# Antibody Fv design against polyhydroxyalkanoic acid synthase

Target, polyhydroxyalkanoic acid synthase from Pseudomonadota (possibly a single domain): MAEIFIQRDHTLGMEKARAVAAQWQKEAEEDWGMDCTYVANETNEKGEVQDRLNFERAGASGHLCVTATHLSMRLELGFLMASFKDKIEEKISSNLDKLLG

Starting Fv, numbered sequentially along each chain: VH: QVQLVQSGAEVKKPGSSVKVSCKASGGSFKSNYYSWVRQAPGQGLEWMGWIWPILGTTNYAQKFQGRVIITADESSNTAYMELNSLKSEDTAVYYCAKGPDPKDPSFSELNPDVFTIWGQGTMVTVSS VL: DIVLTQTPLSLPVSLGDQASISCRSSQSLLNSNGNIYLHWYLQKPGQSPKLLIYKASNRFSGVPDRFSGSGSGTDFTLKISRVEAEDLGVYFCSQSVSPKYATFGAGTKLELK

The two are predicted to dock like this:
């Protein structure tokens, strides 16, 4: 089993951060074949308002969290998908960087 | 339902190349794996390689390394297999096949080289 | 490479017979994740192969329950409880232990006596 963890600081504010999460949801569904669920306005461990996008497919699952100033993603890869960990991480990181501008 | 439709039969001379197309319809192209498998007349199945379009990653069987090129065109939802330096032993039916559906939980932990949907096959005849 | 040996290579039957096809692997197909990466395909005369069984014992969508797969480690069996005319053709086992390559058995031809 392998794990990918990506974090980014940003200055977009919450509304634009939600637009980034919505666009990632579209990419996750269309390009990665994931089923997604979106949870708005939860409170994280630091007491901040965040939105959380959960996503899963055969052999992988994870979530994306956005706040007004931060984006984080955790992706757990099953044994088979783990052999592609570095390529998957590179591709997703590049896509997220494009979305953040 | 995903369908795979392949290009038509070809007759080639030794030393030439062939490029077979496989058009996918009825589903997401990028998220799927596409393999090529061939079958010489009266013989068994031989895996040649696969591509995962979203990563652009390919894997080729050692026997075909250096002679086969598998590509994908996302704009046309088409995978291609090109086989170079053809020999009479390359006479076969060439199949494209799709890997497991990523959205189906019953396929949990399956590798891309499990072939859930197959094209109709393309006969390639190499003769002098 | 992982070699798959199928027996018999030809299996003559009468309609309604029980049929059993063997696939033996040169290496264990059980992965440390608990999955068994042995699959079965049927190629009917004049047709493309079609997936029947994946991960040793799971029937693919639309496959009749007269087909069952079993086995572990290196020894695997496909059984057909009552052979029907549409079951005739060549059966191939296949392994996918590594995402970097696949291999097939030589095939078992199920044909009428």
């Amino acid at each position: 089993m392998a794990e990918i963890f990506i974090q980014r600081d940003h200055t977009l504010g919450m509304e634009k951060a939600r637009a980034v999460a919505a666009q990632w949801q579209k990419e996750a569904e269309e390009d990665w074949g994931m089923d997604c669920t979106y949870v708005a306005n939860e409170t994280n461990e630091k007491g901040e308002v965040q939105d959380r996008l959960n996503f899963e497919r055969a052999g992988a699952s994870g979530h994306l969290c956005v706040t007004a100033t931060h984006l984080s993603m955790r992706l757990e890869l099953g044994f088979l998908m783990a052999s592609f960990k570095d390529k998957i991480e590179e591709k997703i990181s590049s896509n997220l960087d494009k979305l953040l501008g | 339902q995903v369908q795979l439709v392949q290009s038509g039969a070809e007759v080639k001379k030794p030393g030439s190349s062939v490029k077979v197309s496989c058009k996918a319809s009825g589903g997401s192209f990028k998220s799927n794996y596409y393999s090529w498998v061939r079958q010489a007349p009266g013989q068994g199945l031989e895996w040649m390689g696969w591509i995962w379009p979203i990563l652009g990653t390919t894997n080729y069987a050692q026997k075909f390394q250096g002679r086969v090129i598998i590509t994908a065109d996302e704009s046309s939802n088409t995978a291609y297999m090109e086989l170079n330096s053809l020999k009479s032993e390359d006479t076969a039916v060439y199949y494209c096949a799709k890997g497991p559906d990523p959205k189906d939980p019953s396929f949990s932990e399956l590798n891309p080289d499990v072939f859930t949907i197959w094209g109709q096959g393309t006969m390639v005849t190499v003769s002098s | 490479d992982i070699v798959l040996t199928q027996t018999p290579l030809s299996l003559p039957v009468s309609l309604g017979d029980q049929a059993s096809i063997s696939c033996r692997s040169s290496q264990s197909l059980l992965n440390s994740n608990g999955n068994i990466y042995l699959h079965w395909y049927l190629q009917k005369p004049g047709q493309s192969p079609k997936l029947l069984i994946y991960k040793a014992s799971n029937r693919f969508s639309g496959v009749p329950d007269r087909f069952s797969g079993s086995g572990s480690g290196t020894d695997f069996t496909l059984k057909i409880s009552r052979v029907e005319a549409e079951d005739l053709g060549v059966y191939f086992c296949s392994q996918s232990v590594s995402p970097k390559y696949a291999t097939f058995g030589a095939g078992t031809k199920l044909e009428l006596k």

All structures and outcomes come from computational prediction and may not reflect real binding.

## Round 1: heavy K103R

In a word, the predicted effect of heavy K103R is neutral. In CDR-H3, both side chains rest against target G33, and arginine adds a hydrogen bond to the backbone of target E29. The change preserves the positive charge, and the extra bond brings no clear benefit.

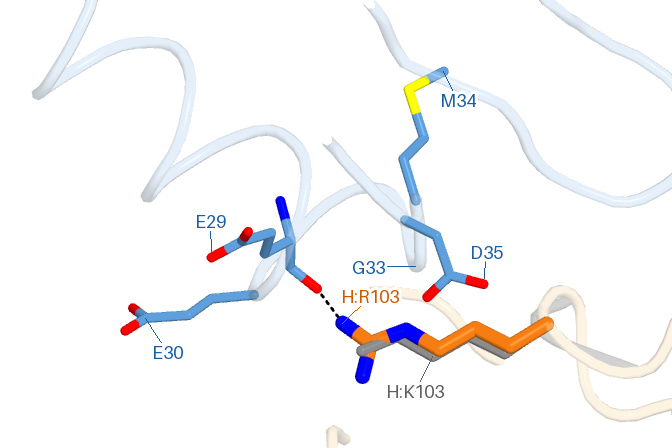
Heavy K103R near target E29, G33 and D35, with the old side chain gray, the new one orange and target residues blue. Each close-up shows one of several predicted models, with close polar atoms joined by dashes; only those that persist from model to model count as bonds in the text.

## Round 2: heavy I54L, L55F, D104K and L110M

With heavy I54L, L55F, D104K and L110M, predicted binding gets far worse. In CDR-H2, L54 adds target K91 to its contacts, while F55 gives up target K87 and reaches W32 and M81. In CDR-H3, K104 remains peripheral and M110 loses a faint contact with target L80.

The pose shifts. Some contacts form elsewhere, but heavy W52 leaves target W32 and F84, and heavy S28 loses its backbone bond to target E30. The bulkier F55 may displace its neighbors, although no single change can be blamed.

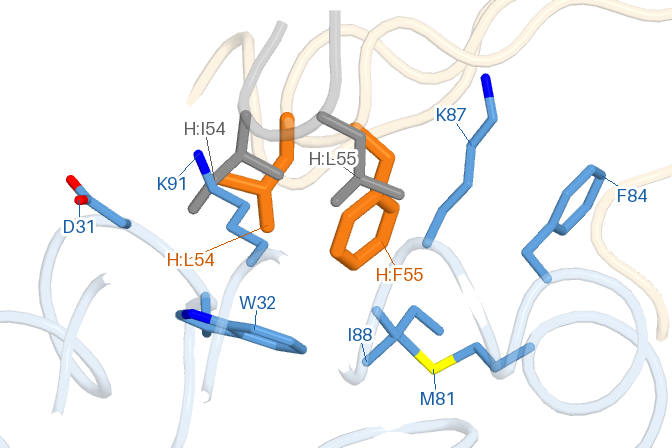
Heavy L55F and I54L with target D31, W32, M81, F84, K87, I88 and K91.

## Round 3: heavy I54L

With heavy I54L alone, the binder is expected to hold the target about as firmly as the current lead, still the starting design. Leucine covers target D31 and W32 as its isomer does, so this change by itself is unlikely to explain round 2.

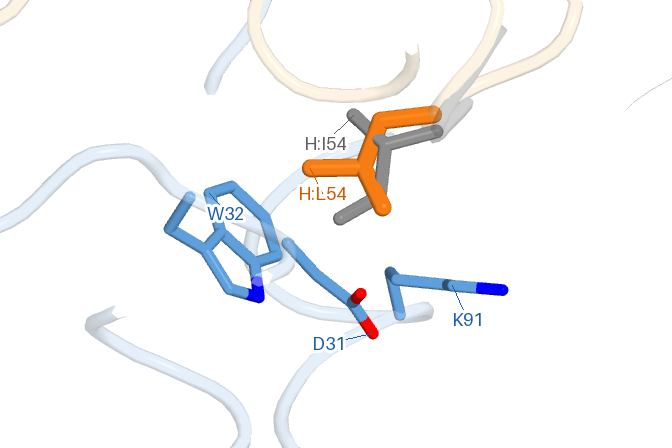
Heavy I54L beside target D31, W32 and K91.

## Round 4: heavy K30L, Y33K and L55R

For the heavy K30L, Y33K and L55R variant, predicted affinity falls sharply. The model cannot place it reliably, so only the old contacts offer clues. Heavy K30 forms a salt bridge with target D31 that leucine cannot make. Heavy L55 lies against target K87, I88 and K91, where arginine could be repelled, and heavy K33 could bring another positive charge near target R57.

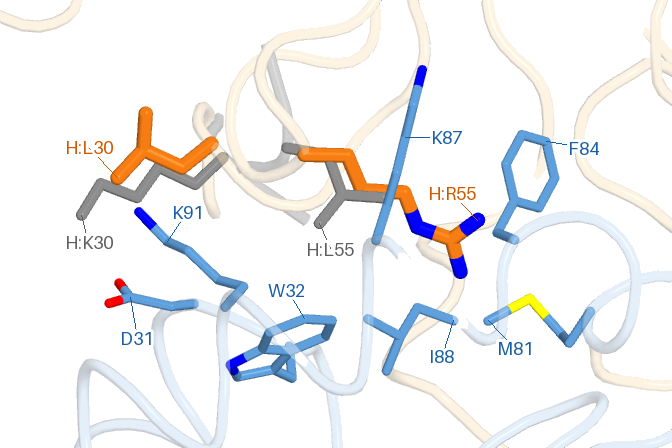
Heavy L55R and K30L laid onto the earlier design's pose, with target residues including D31, K87, I88 and K91.

## Round 5: heavy S28F, W50Y and K103R, light Y37M

Taken together, heavy S28F, W50Y and K103R with light Y37M are computed to be neutral. Heavy F28 trades the hydrogen bond to target E30 for contact with G33, which heavy R103 also touches. The smaller heavy Y50 only grazes target F84, and light M37 loses a marginal contact with target L80. Heavy L55 and P112 gain contacts with target F84 and L80, respectively, so gains and losses may cancel.

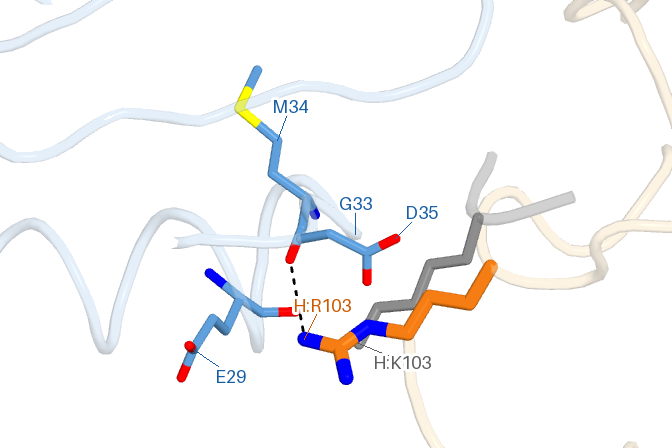
Heavy K103R with target E29, G33, M34 and D35.

## Round 6: heavy S31D

In the case of heavy S31D, modelled binding gets worse. The CDR-H1 serine sits against target W32, whereas aspartate only brushes target D31, W32 and R57. The lost packing and a negative charge beside the target's own D31 are plausible causes.

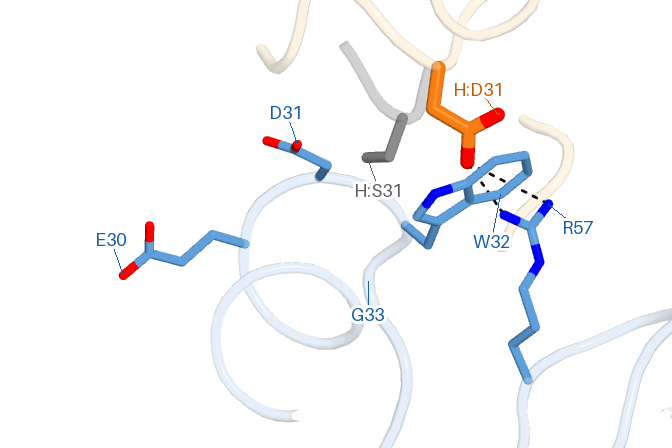
Heavy S31D among target E30, D31, W32, G33 and R57.

## Round 7: light N31Y

With light N31Y, the binder is predicted to hold the target about as firmly. Both asparagine and tyrosine at this CDR-L1 position contact F79 in a target loop, and the aromatic ring finds no additional partner.

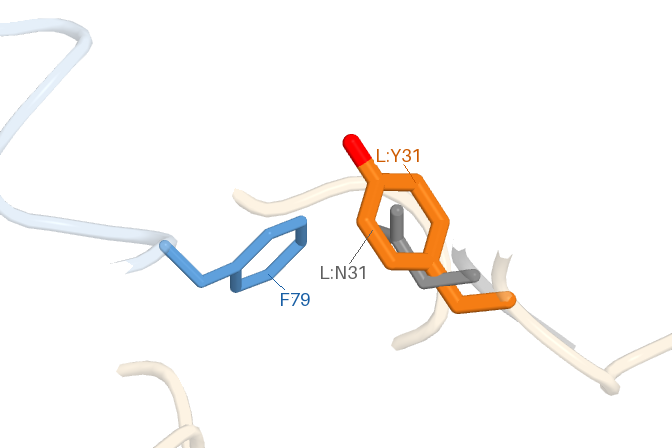
Light N31Y beside target F79.

## Round 8: light S32G

For the light S32G variant, expected affinity stays level. Serine only skims target F79 and glycine makes no lasting contact, suggesting that this side chain contributes little.

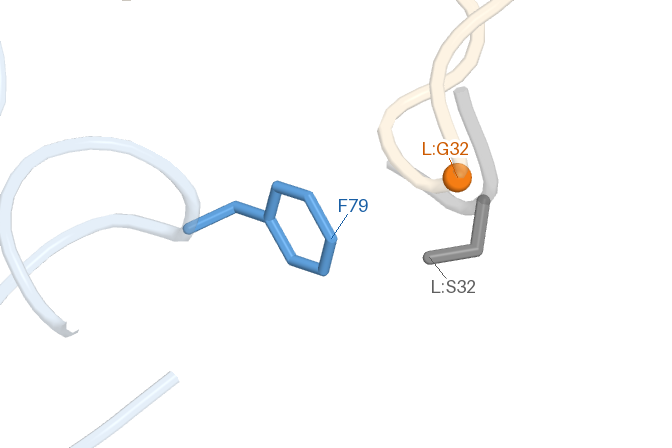
Light S32G near target F79.

## Round 9: heavy Y33W

The predicted verdict on heavy Y33W is better. The CDR-H1 tyrosine makes only glancing contact with target R57 and M81, whereas tryptophan packs against F84 on a target helix. Added nonpolar contact with this ring, which heavy W50 already touches, probably explains the gain. This variant becomes the current lead.

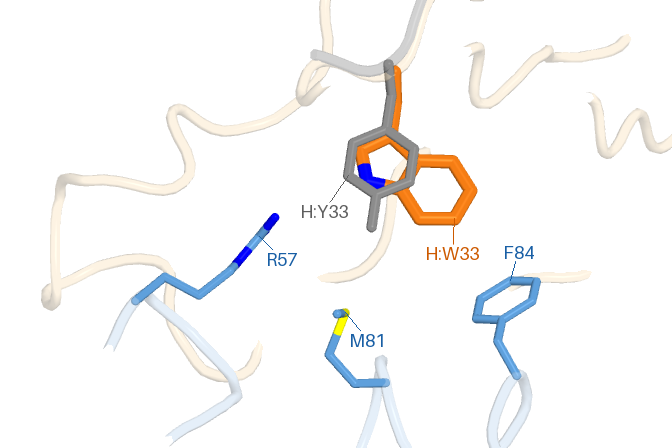
Heavy Y33W with target R57, M81 and F84.

## Round 10: heavy I54L and E109M, light P99R

When heavy I54L and E109M are combined with light P99R, computed binding gets far worse. Heavy L54 keeps its contacts, and heavy M109 loses a faint one with target F79. In CDR-L3, light R99 contacts target F79 instead of L80. Heavy L55 and T57 gain contact with target F84, to no net benefit.

Because I54L is neutral on the starting design, the other changes are likelier causes. A charge beside the nonpolar target F79 and L80 could be costly, but that effect is not isolated.

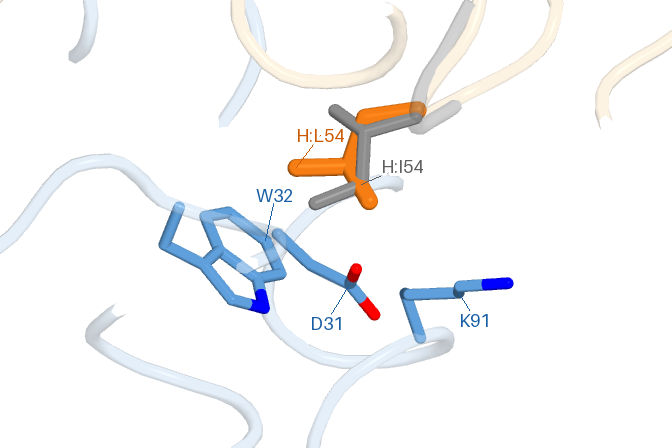
Heavy I54L with target D31, W32 and K91.

## Round 11: heavy S31R, F107Q and E109R, light P99T

With heavy S31R, F107Q and E109R plus light P99T, the binder is expected to hold the target less firmly. Heavy R31 leaves target W32 to contact D31 and bond to the E30 backbone. Heavy Q107 loses a slight contact with target A58, heavy R109 acquires one, and light T99 loosens the packing on target L80.

Heavy L55 and T57 gain contacts, but heavy P102 loses its backbone bond to target A58 and heavy W52 leaves target I88. As in round 6, replacing heavy S31 costs packing on target W32, though here it is only one possible cause.

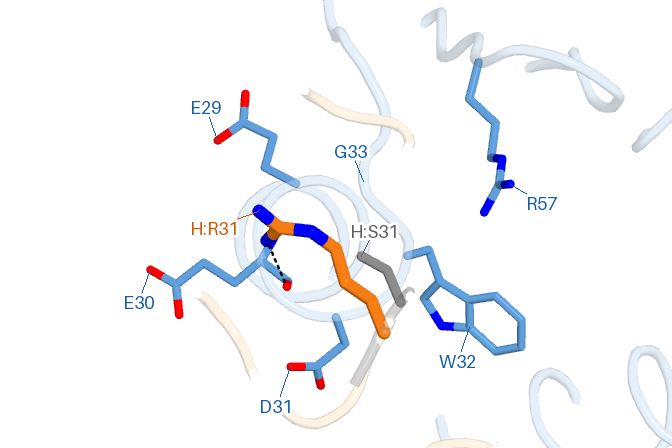
Heavy S31R with target E30, D31, W32 and R57.

## Round 12: heavy W50M and P102M, light N31M

For the heavy W50M, heavy P102M and light N31M variant, predicted affinity falls. Heavy M50 loses target F84, and light M31 loses target F79. Heavy M102 reaches target W32 and M81 and hydrogen-bonds to R57, but lacks proline's backbone bond to A58.

The pose shifts, with heavy L55 and light P99 gaining contacts while heavy S31 leaves target W32 and heavy W52 leaves target I88. Flexible methionines may position the binder less well than the rigid rings of tryptophan and proline.

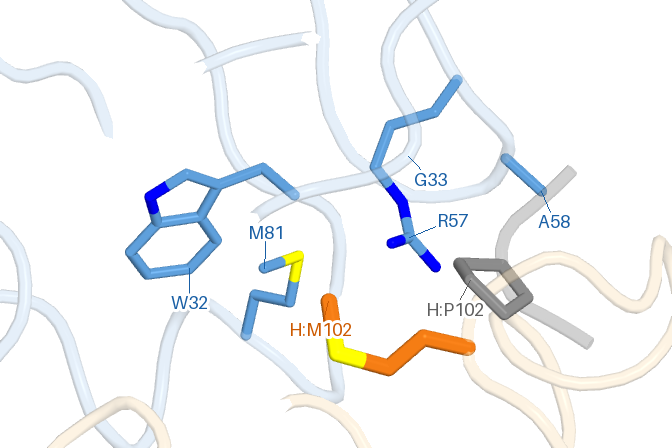
Heavy P102M with target W32, G33, R57, A58 and M81.

## Round 13: heavy S28T, K103R and L110F, light P99I

In short, heavy S28T, K103R and L110F with light P99I are predicted to bind better. Heavy F110 packs against target L80, M81 and F84, where leucine scarcely reaches L80. Light I99 keeps target L80 and adds F84. Heavy R103 now bonds to the backbones of target E29, G33 and M34 and forms a salt bridge with D35. Heavy T28 replaces the hydrogen bond to target E30 with packing.

Fuller coverage of the hydrophobic patch and the arginine network could both contribute, although K103R alone is neutral on the starting design. All four changes carry forward into the current lead.

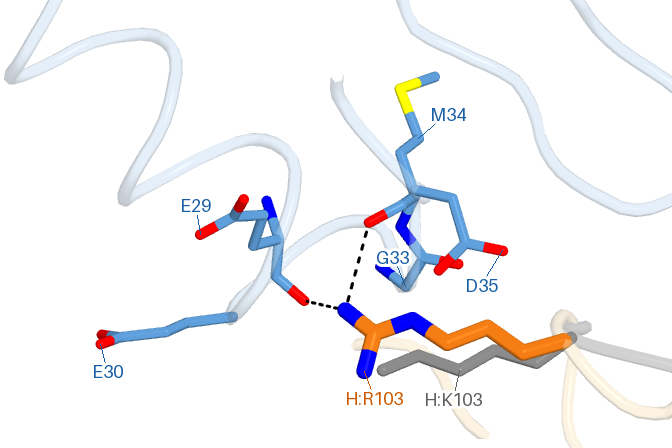
Heavy K103R with target E29, E30, G33, M34 and D35.

## Round 14: light N31H

As for light N31H, modelled binding stays about where it is. Histidine packs against target F79 and L80, which asparagine only grazes in the current lead. As in round 7, a ring here brings no clear advantage, and the change is not kept.

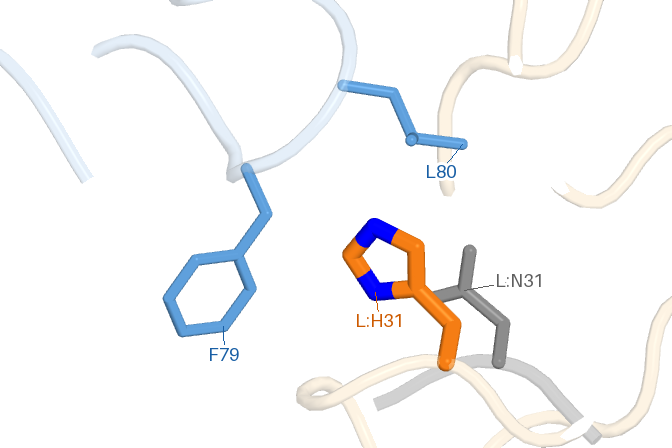
Light N31H beside target F79 and L80.

## Round 15: heavy W33F and G99D, light N31H

With heavy W33F and G99D plus light N31H, the binder is predicted to hold the target more firmly. Heavy F33 preserves the contact with target F84, light H31 again covers target F79 and L80, and heavy position 99 has no stable target contact before or after. Heavy T57 gains a hydrogen bond to target K87, while heavy W52 leaves target M81 and heavy S108 loses a backbone bond to target G59.

Since N31H alone is neutral, the gain probably involves the heavy-chain changes, but the contacts do not clearly explain it. All three are kept.

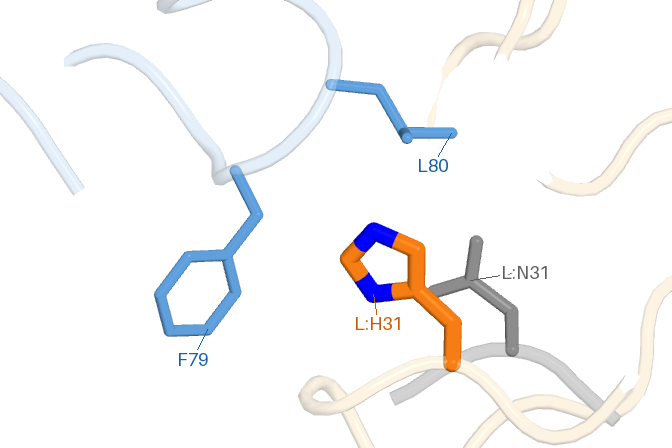
Light N31H with target F79 and L80.

## Final design and target preferences

The round 15 variant is the best overall and is predicted to bind far better than the start. It carries heavy S28T, Y33F, G99D, K103R and L110F, with light N31H and P99I.

Final sequence: VH: QVQLVQSGAEVKKPGSSVKVSCKASGGTFKSNFYSWVRQAPGQGLEWMGWIWPILGTTNYAQKFQGRVIITADESSNTAYMELNSLKSEDTAVYYCAKDPDPRDPSFSEFNPDVFTIWGQGTMVTVSS VL: DIVLTQTPLSLPVSLGDQASISCRSSQSLLHSNGNIYLHWYLQKPGQSPKLLIYKASNRFSGVPDRFSGSGSGTDFTLKISRVEAEDLGVYFCSQSVSIKYATFGAGTKLELK

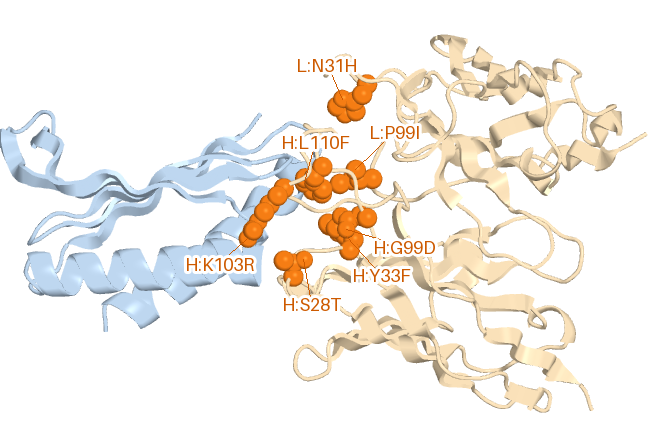
The final complex, with the target pale blue, the binder pale orange and side chains that differ from the start as orange spheres.

The predictions favor broad nonpolar coverage of target L80, M81, F84 and I88. Aromatic residues at heavy 33, 50, 52 and 110, with heavy L55 and light I99, converge on target F84. Heavy 33 has the clearest individual support, and tryptophan or phenylalanine there reaches that ring. Heavy 54 accepts isoleucine or leucine, while light 31 tolerates asparagine, tyrosine or histidine beside target F79.

At the acidic edge, the favored design pairs heavy K30 with target D31 and heavy R103 with target D35 and the nearby backbone. It also keeps the small heavy S31 against target W32 and the backbone bond from heavy P102 to target A58.

The predictions argue against aspartate at heavy 31. With less certainty, because these changes occur only in groups, they also disfavor arginine at heavy 31, positive charges at heavy 33, heavy 55 or light 99, removal of heavy K30, and methionine at heavy 50 or 102.